Student: The target is the bacterial quinol monooxygenase YgiN, with this sequence: MAQTSTAPVVRMAELEIDPAQLDAYTALLTEEIEASVRIEPGVLALNAVAVKGSPNQIRILEVYADQAAYEAHLKTPHFLKYKSGTAAMVRSLRLIETDPVMLCSKPGKGADACSPATR

The binder is a nanobody, which starts as: QLQLVESGGGLVQPGGSLRLSCEASGSTGSRRMMAWYRQAPGKQRELVAWILSQGSTSYADSVKGRFTISRDNAKNTVYLQMNSLRPEDTAIYYCAAQVERGGVTSQHWGKGTPVTVSS

This is the structural model for those sequences.
């Protein structure tokens, strides 16, 4: 086998948010995601959704280019602001480590992009 | 169940030092990240410092150069050495851990240890 390559870091975050603070949480989350994708070339995707019928149940698919990109993300001012501001709003957090099977999205106004799983 | 127990808090004069400890007990998982947060009365909880299992660290700007986070994996303990303490460091200090087991990382909180910096 060839030298091991740097693999993307892919996680599914599952959050339960205090319903009384959901609007404030969403504002902080939206700000953090926008800044992360705009500023950090190693943040490939941050896609957050709320479960229908349970809007305080948030799911985030997080895709980082590699471990170094993930660690750099944790040091950014926008991440630290989000973690500080939301610490008391999050009732539970689970981060599910994943191996990607296929990561596909349509680019904005560019080309389609699909990334097959790496080994 | 995982429990995080903080110790080492107390009353100290400005310019003094304290060493906080956070021992994890009942854990069988890998501690991917350990962190210290603090919350002063009437303020949002803020992230003070974190350390990854690989040793990478980050600090809030307000404590850089004064506080040092470290870990002793054999004792399942994370430390916060707080030097040159100021009245604005007065807060309840909380330990947090992200613990991985079976591909899932969950966040856990200690109950906090109070630190008061005053004359």

Where do they meet?

Tutor: The site has a helical part, from the target's Tyr70 to Met89, and a strand, from Leu93 to Glu97. The binder's CDR2 lies against Glu71, Leu74 and Lys75 of the target, its framework meets Ser84 and Ala87, and its CDR3 pairs with the strand through backbone hydrogen bonds. Numbering runs sequentially along each chain, without an antibody scheme. All structures and outcomes here are predictions, untested by experiment.

Student: What does Ser58Val do in the binder's CDR2?

Tutor: Ser58Val is superior to the start by the score, and it is carried forward. Serine only grazes the target's Lys75 and Leu80, whereas valine rests against both, and the binder's Trp50 gains contact with the target's Lys83. A nonpolar side chain probably suits the leucine and the hydrocarbon stem of the lysine better than a hydroxyl does.

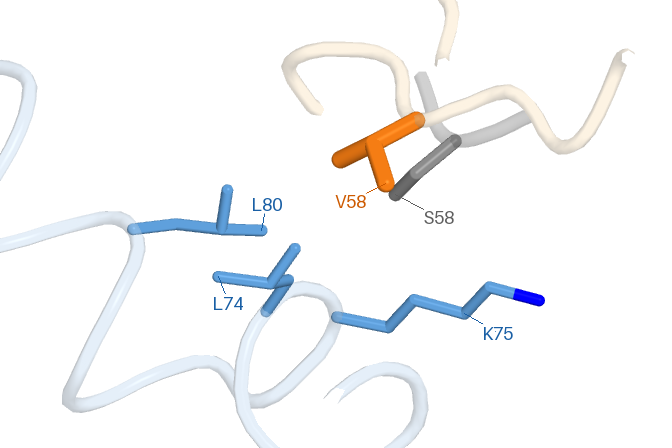
Ser58Val beside the target's Leu74, Lys75 and Leu80, with the old side chain gray, the new one orange and target residues blue. Each close-up shows one of several predicted models, with close polar atoms joined by dashes; the discussion ignores those that don't recur across predictions.

Student: And Gln54Ser, in the same loop?

Tutor: The calculation favors it over the best design so far, so it stays. Glutamine forms a hydrogen bond to the target's Glu71, which serine hardly reaches in this round's model. Losing a bond would not ordinarily help, so the contacts leave the gain unexplained.

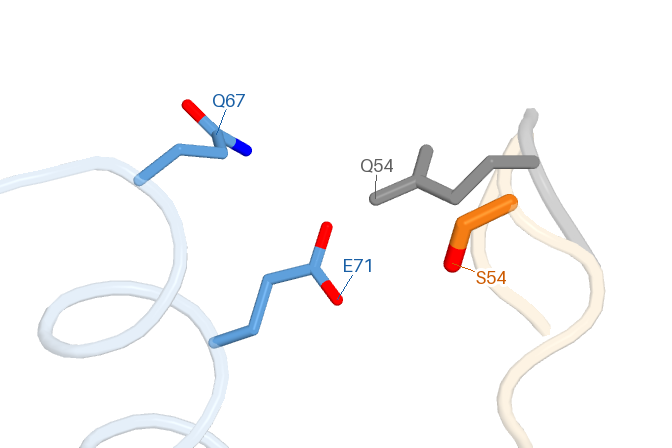
Gln54Ser with the target's Gln67 and Glu71.

Student: What about Val104Ala, in CDR3?

Tutor: That design is far less likely to bind, by the model, and valine stays. Valine lies against Arg94 on the target strand. Alanine touches both Arg94 and Ile96, and the binder's Gln107 gains a backbone hydrogen bond with the target's Leu93, so the contacts alone do not explain the drop. One possibility is that alanine, two carbons smaller, buries too little nonpolar surface.

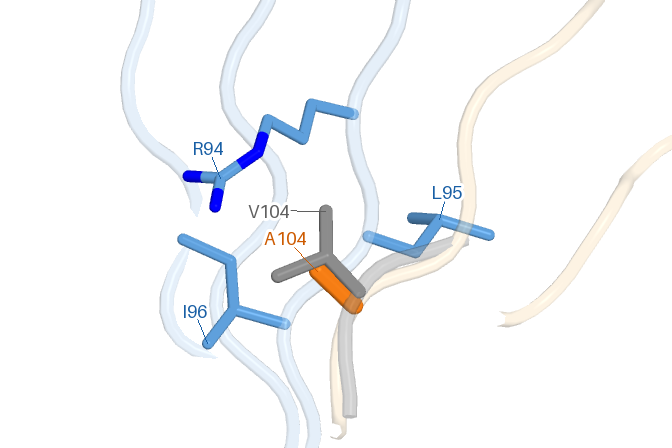
Val104Ala beside Arg94, Leu95 and Ile96 of the target.

Student: How does Val58Ala compare?

Tutor: It is about level by the score, so Val58 remains. Alanine keeps the target's Leu80 but loses Lys75, while the binder's Trp50 picks up Lys75 and gives up Phe79 and Lys83. Taken with the serine result, this suggests that a nonpolar contact with Leu80 matters more here than valine's full size.

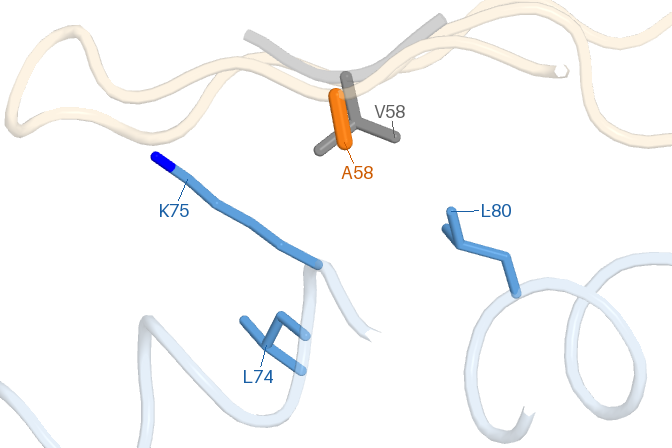
Val58Ala with the target's Leu74, Lys75 and Leu80.

Student: What happens with Ser106Trp, in CDR3?

Tutor: It is disfavored by the calculation and set aside. Serine just brushes the target's Leu93. Tryptophan leans on the target's Arg94, and the Gln107 backbone bond appears again, but the binder's Trp109 loses the target's Ala87. The large ring may win its contact at the expense of the fit elsewhere.

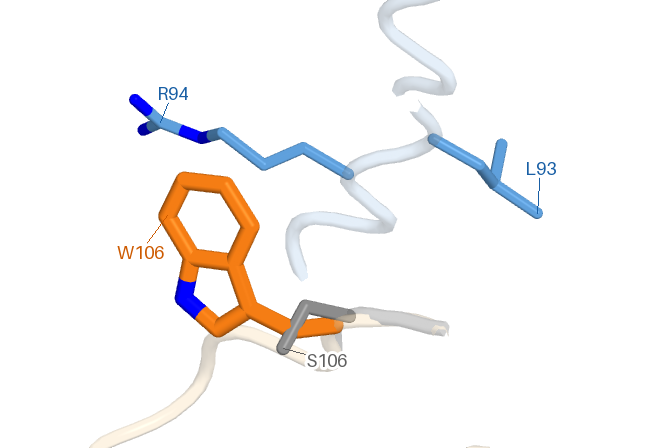
Ser106Trp near the target's Leu93 and Arg94.

Student: And Val104Thr?

Tutor: By the score it is far inferior to the best design so far, and it is dropped. Both side chains touch the target's Arg94, so the contacts do not distinguish them. Threonine has nearly valine's shape, with a hydroxyl replacing one methyl. Together with alanine, it suggests that this position needs enough nonpolar bulk, and that shape alone will not do.

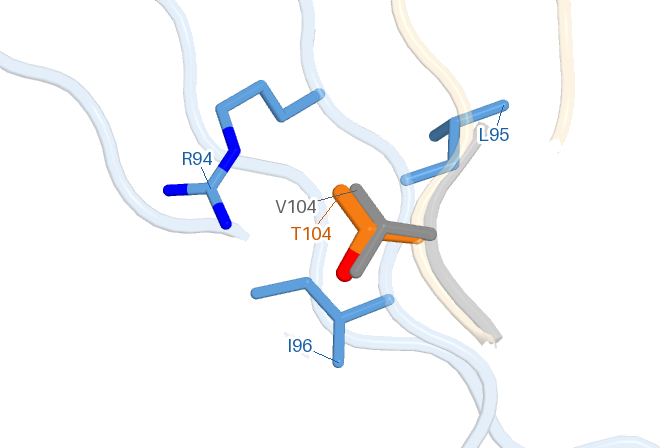
Val104Thr alongside the target's Arg94, Leu95 and Ile96.

Student: What comes of Gln98Glu, near the start of CDR3?

Tutor: The model rates it more likely to bind, and it joins the best design so far. Glutamine makes only glancing contact with the target's Lys83, Leu93 and Leu95. Glutamate is about the same size but negatively charged, and it forms a salt bridge with Lys83, the likely source of the gain.

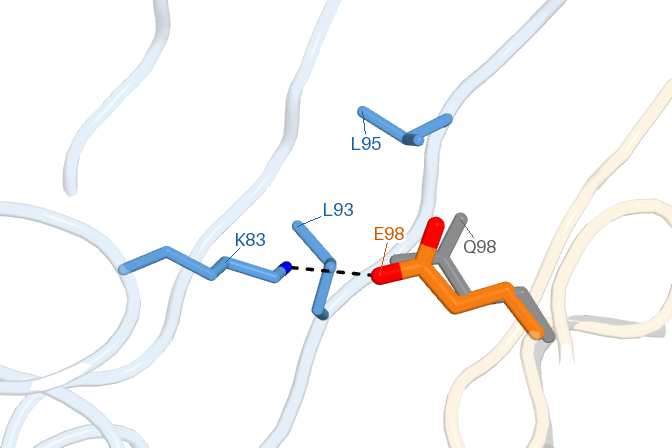
Gln98Glu with Lys83, Leu93 and Leu95 of the target.

Student: How about Arg32Pro, in CDR1?

Tutor: Arg32Pro is favored by the calculation and is kept. Arginine makes a salt bridge with the target's Glu97, but also sits near the target's Arg11, another positive charge. Proline has no lasting contact with the target, while the binder's Leu52 gains one with Lys75. Relief from repulsion may outweigh the lost bridge, or proline may stiffen the loop helpfully; this round cannot separate the two.

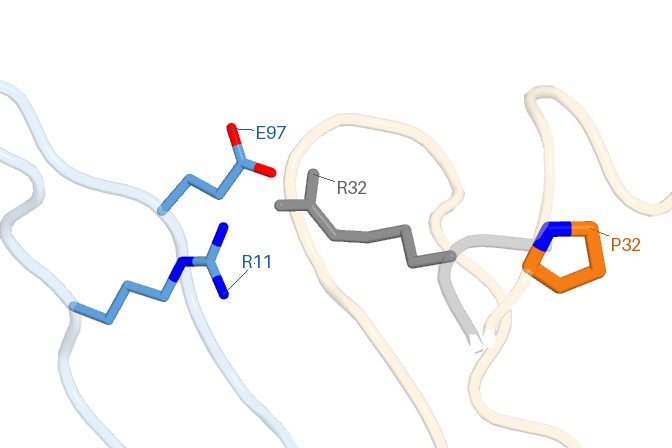
Arg32Pro with the target's Arg11 and Glu97.

Student: What does Thr105Ile do in CDR3?

Tutor: The calculation has no real preference, so threonine stays. Either residue lies against the target's Leu95 and shares a backbone hydrogen bond with it. Isoleucine also reaches the target's Glu97, and the Gln107 backbone bond appears, but the binder's Val104 loses a contact it has by now with Ile96. These changes may offset each other.

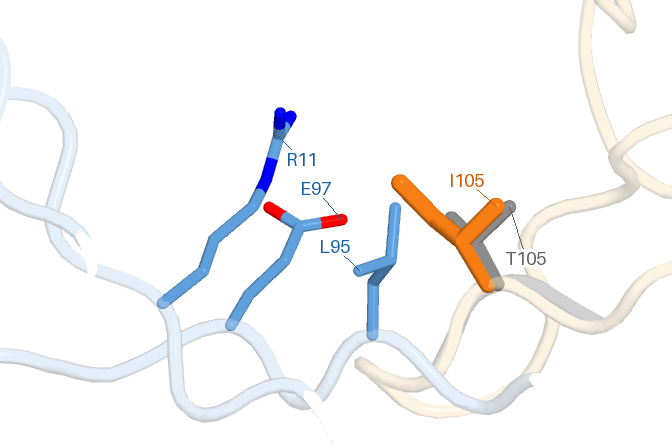
Thr105Ile near the target's Arg11, Leu95 and Glu97.

Student: And Val104Ile?

Tutor: It is about as likely to bind, by the model, and valine is retained. Valine touches the target's Arg94 and Ile96, isoleucine only Arg94. Unlike alanine or threonine, isoleucine preserves a branched, wholly nonpolar side chain, which supports the idea that this is what the position needs.

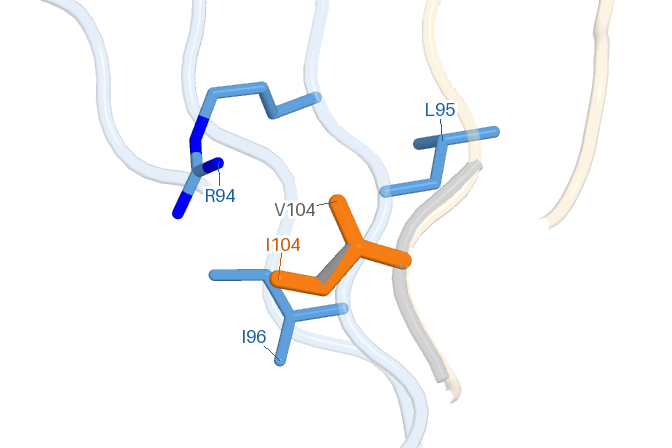
Val104Ile beside the target's Arg94, Leu95 and Ile96.

Student: Where does Ser106Asp land?

Tutor: Roughly even by the score, so it is not adopted. Serine skims the target's Leu93, and aspartate skims both Leu93 and Arg94 without forming a salt bridge to the arginine. The position seems to accept small polar residues more readily than bulky tryptophan.

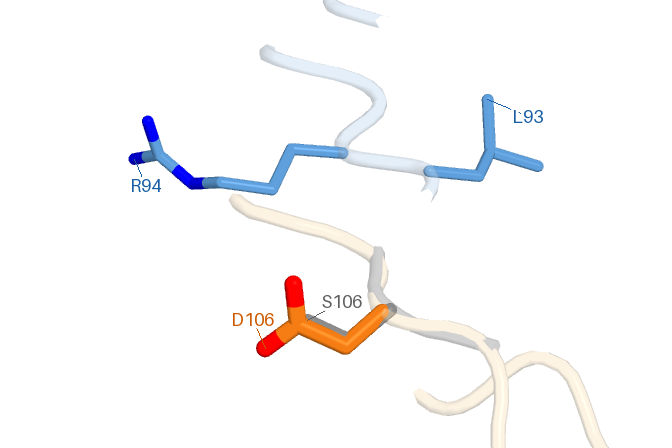
Ser106Asp with Leu93 and Arg94 of the target.

Student: What about Trp50Met, in CDR2?

Tutor: It is neither favored nor disfavored by the calculation, and tryptophan stays. The ring lies against the target's Leu74, Phe79, Leu80 and Lys83, whereas methionine only just meets Leu74 and Leu80. The contacts do not explain why losing so much packing costs so little. A residue with many neighbors is not necessarily indispensable.

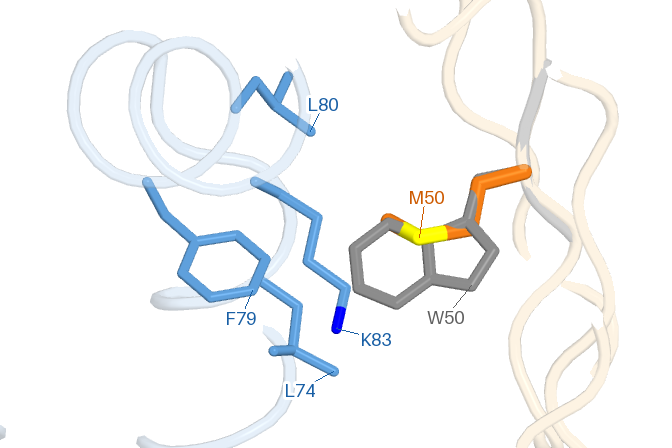
Trp50Met among the target's Leu74, Phe79, Leu80 and Lys83.

Student: How does Gly103Tyr fare, in CDR3?

Tutor: The score is essentially unchanged, and glycine remains. The backbone hydrogen bond with the target's Glu97 survives, tyrosine adds packing against that residue, and the Gln107 backbone bond appears. There is apparently room for a ring, but no predicted reward for it.

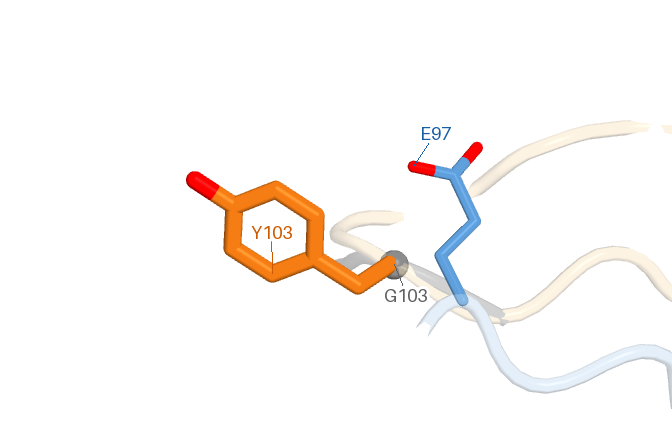
Gly103Tyr next to the target's Glu97.

Student: And Thr105Tyr?

Tutor: By the model it is about as likely to bind as the best design so far, which keeps threonine. Tyrosine preserves the backbone bond and packing with the target's Leu95 and also touches Glu97. The binder's Arg31 gains a salt bridge to Glu97, and Gln107 its backbone bond. Since three quite different side chains fare alike, the backbone pairing is probably what counts here.

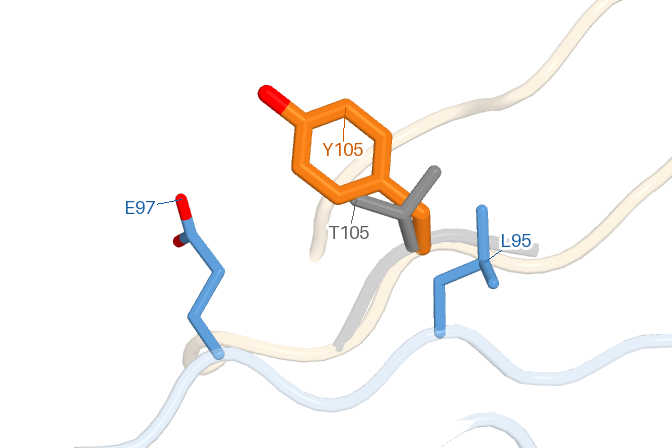
Thr105Tyr with the target's Leu95 and Glu97.

Student: What does Gln107Tyr do, further along CDR3?

Tutor: It is strongly disfavored by the calculation, so glutamine stays. Both residues rest on the target's Leu93, and the one contact lost is elsewhere, between the binder's Val58 and the target's Lys75. A rigid ring might shift how the binder sits, but the contacts do not account for so large a fall.

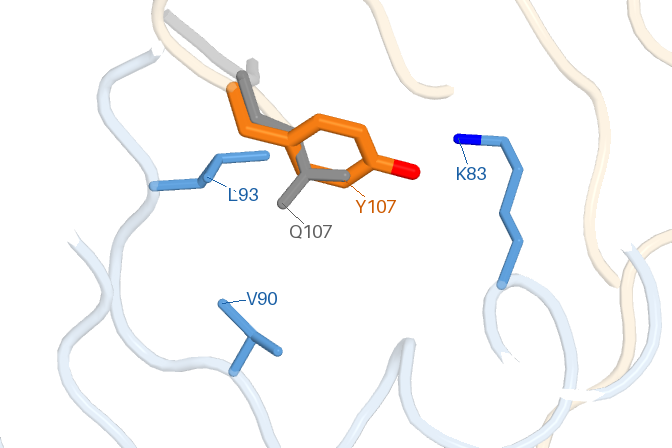
Gln107Tyr near the target's Lys83, Val90 and Leu93.

Student: What about Gly103His?

Tutor: It roughly ties by the score and is not taken up. Histidine keeps glycine's backbone bond with the target's Glu97 and adds packing and another hydrogen bond there, without benefit, much as with tyrosine. The binder's Gln107 backbone bond shows up again, but it accompanies both level and inferior designs, so it is a poor guide to outcome.

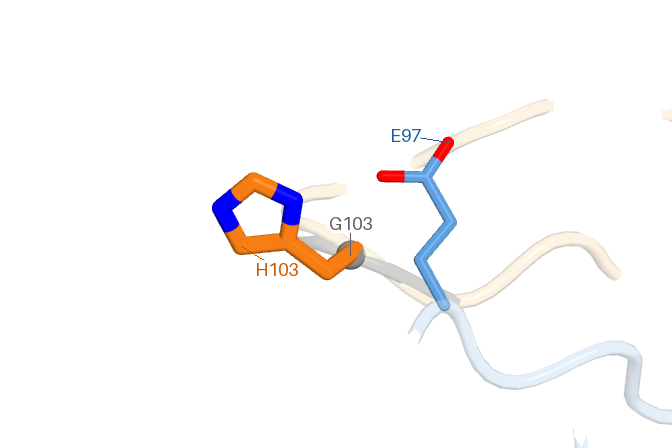
Gly103His beside Glu97 of the target.

Student: And Ser56Ile, in CDR2?

Tutor: This one is inferior by the score, so serine is retained. Serine scarcely meets the target's Lys75, and isoleucine settles against it. However, the binder's Leu52 loses Lys75, and its Ser54 loses a hydrogen bond to the target's Glu71 that is present in the best design so far. The larger side chain may displace its neighbors in the loop.

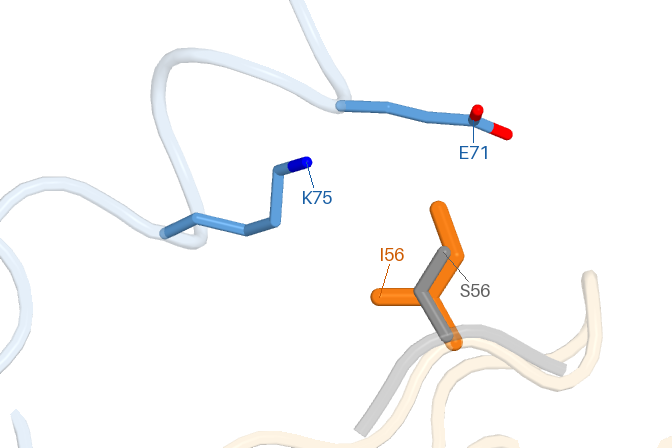
Ser56Ile with the target's Glu71 and Lys75.

Student: Which design is best overall?

Tutor: The one carrying Arg32Pro + Gln54Ser + Ser58Val + Gln98Glu. It is far superior to the start by the score, and its interface is predicted with confidence. Its sequence is: QLQLVESGGGLVQPGGSLRLSCEASGSTGSRPMMAWYRQAPGKQRELVAWILSSGSTVYADSVKGRFTISRDNAKNTVYLQMNSLRPEDTAIYYCAAEVERGGVTSQHWGKGTPVTVSS

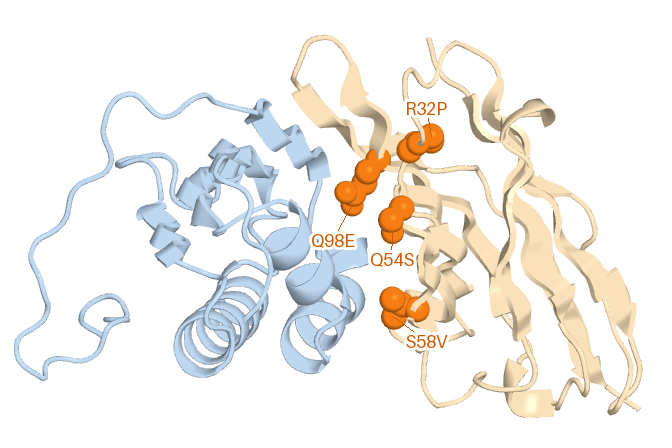
The whole final complex, with the target pale blue, the binder pale orange and side chains that differ from the start as orange spheres.

Student: So what does this target want from a binder?

Tutor: Along the strand, the predictions favor a CDR3 whose positions 103 and 105 pair through their backbones with the target's Glu97 and Leu95. Those two tolerate varied side chains, but position 104 between them does best with nonpolar valine or isoleucine against the target's Arg94. Binder position 106 suits a small polar residue, and 107 suits glutamine beside the target's Leu93.

On the helical part, they favor glutamate at binder position 98 opposite the target's Lys83, a small nonpolar residue at 58 against the target's Leu80, and serines at 54 and 56. The binder's Met33, Trp50 and Leu52 cover the target's Leu74, although methionine serves about as well at 50. From the framework, Tyr37 and Trp109 meet the target's Ala87, and Leu47 its Ser84. At binder position 32, proline is preferred to an arginine close to the target's Arg11.

The predictions argue most strongly against a smaller or polar residue at 104 and tyrosine at 107, and also against the added bulk of tryptophan at 106 or isoleucine at 56. Extra contacts alone do not make a design more likely to bind, by the model.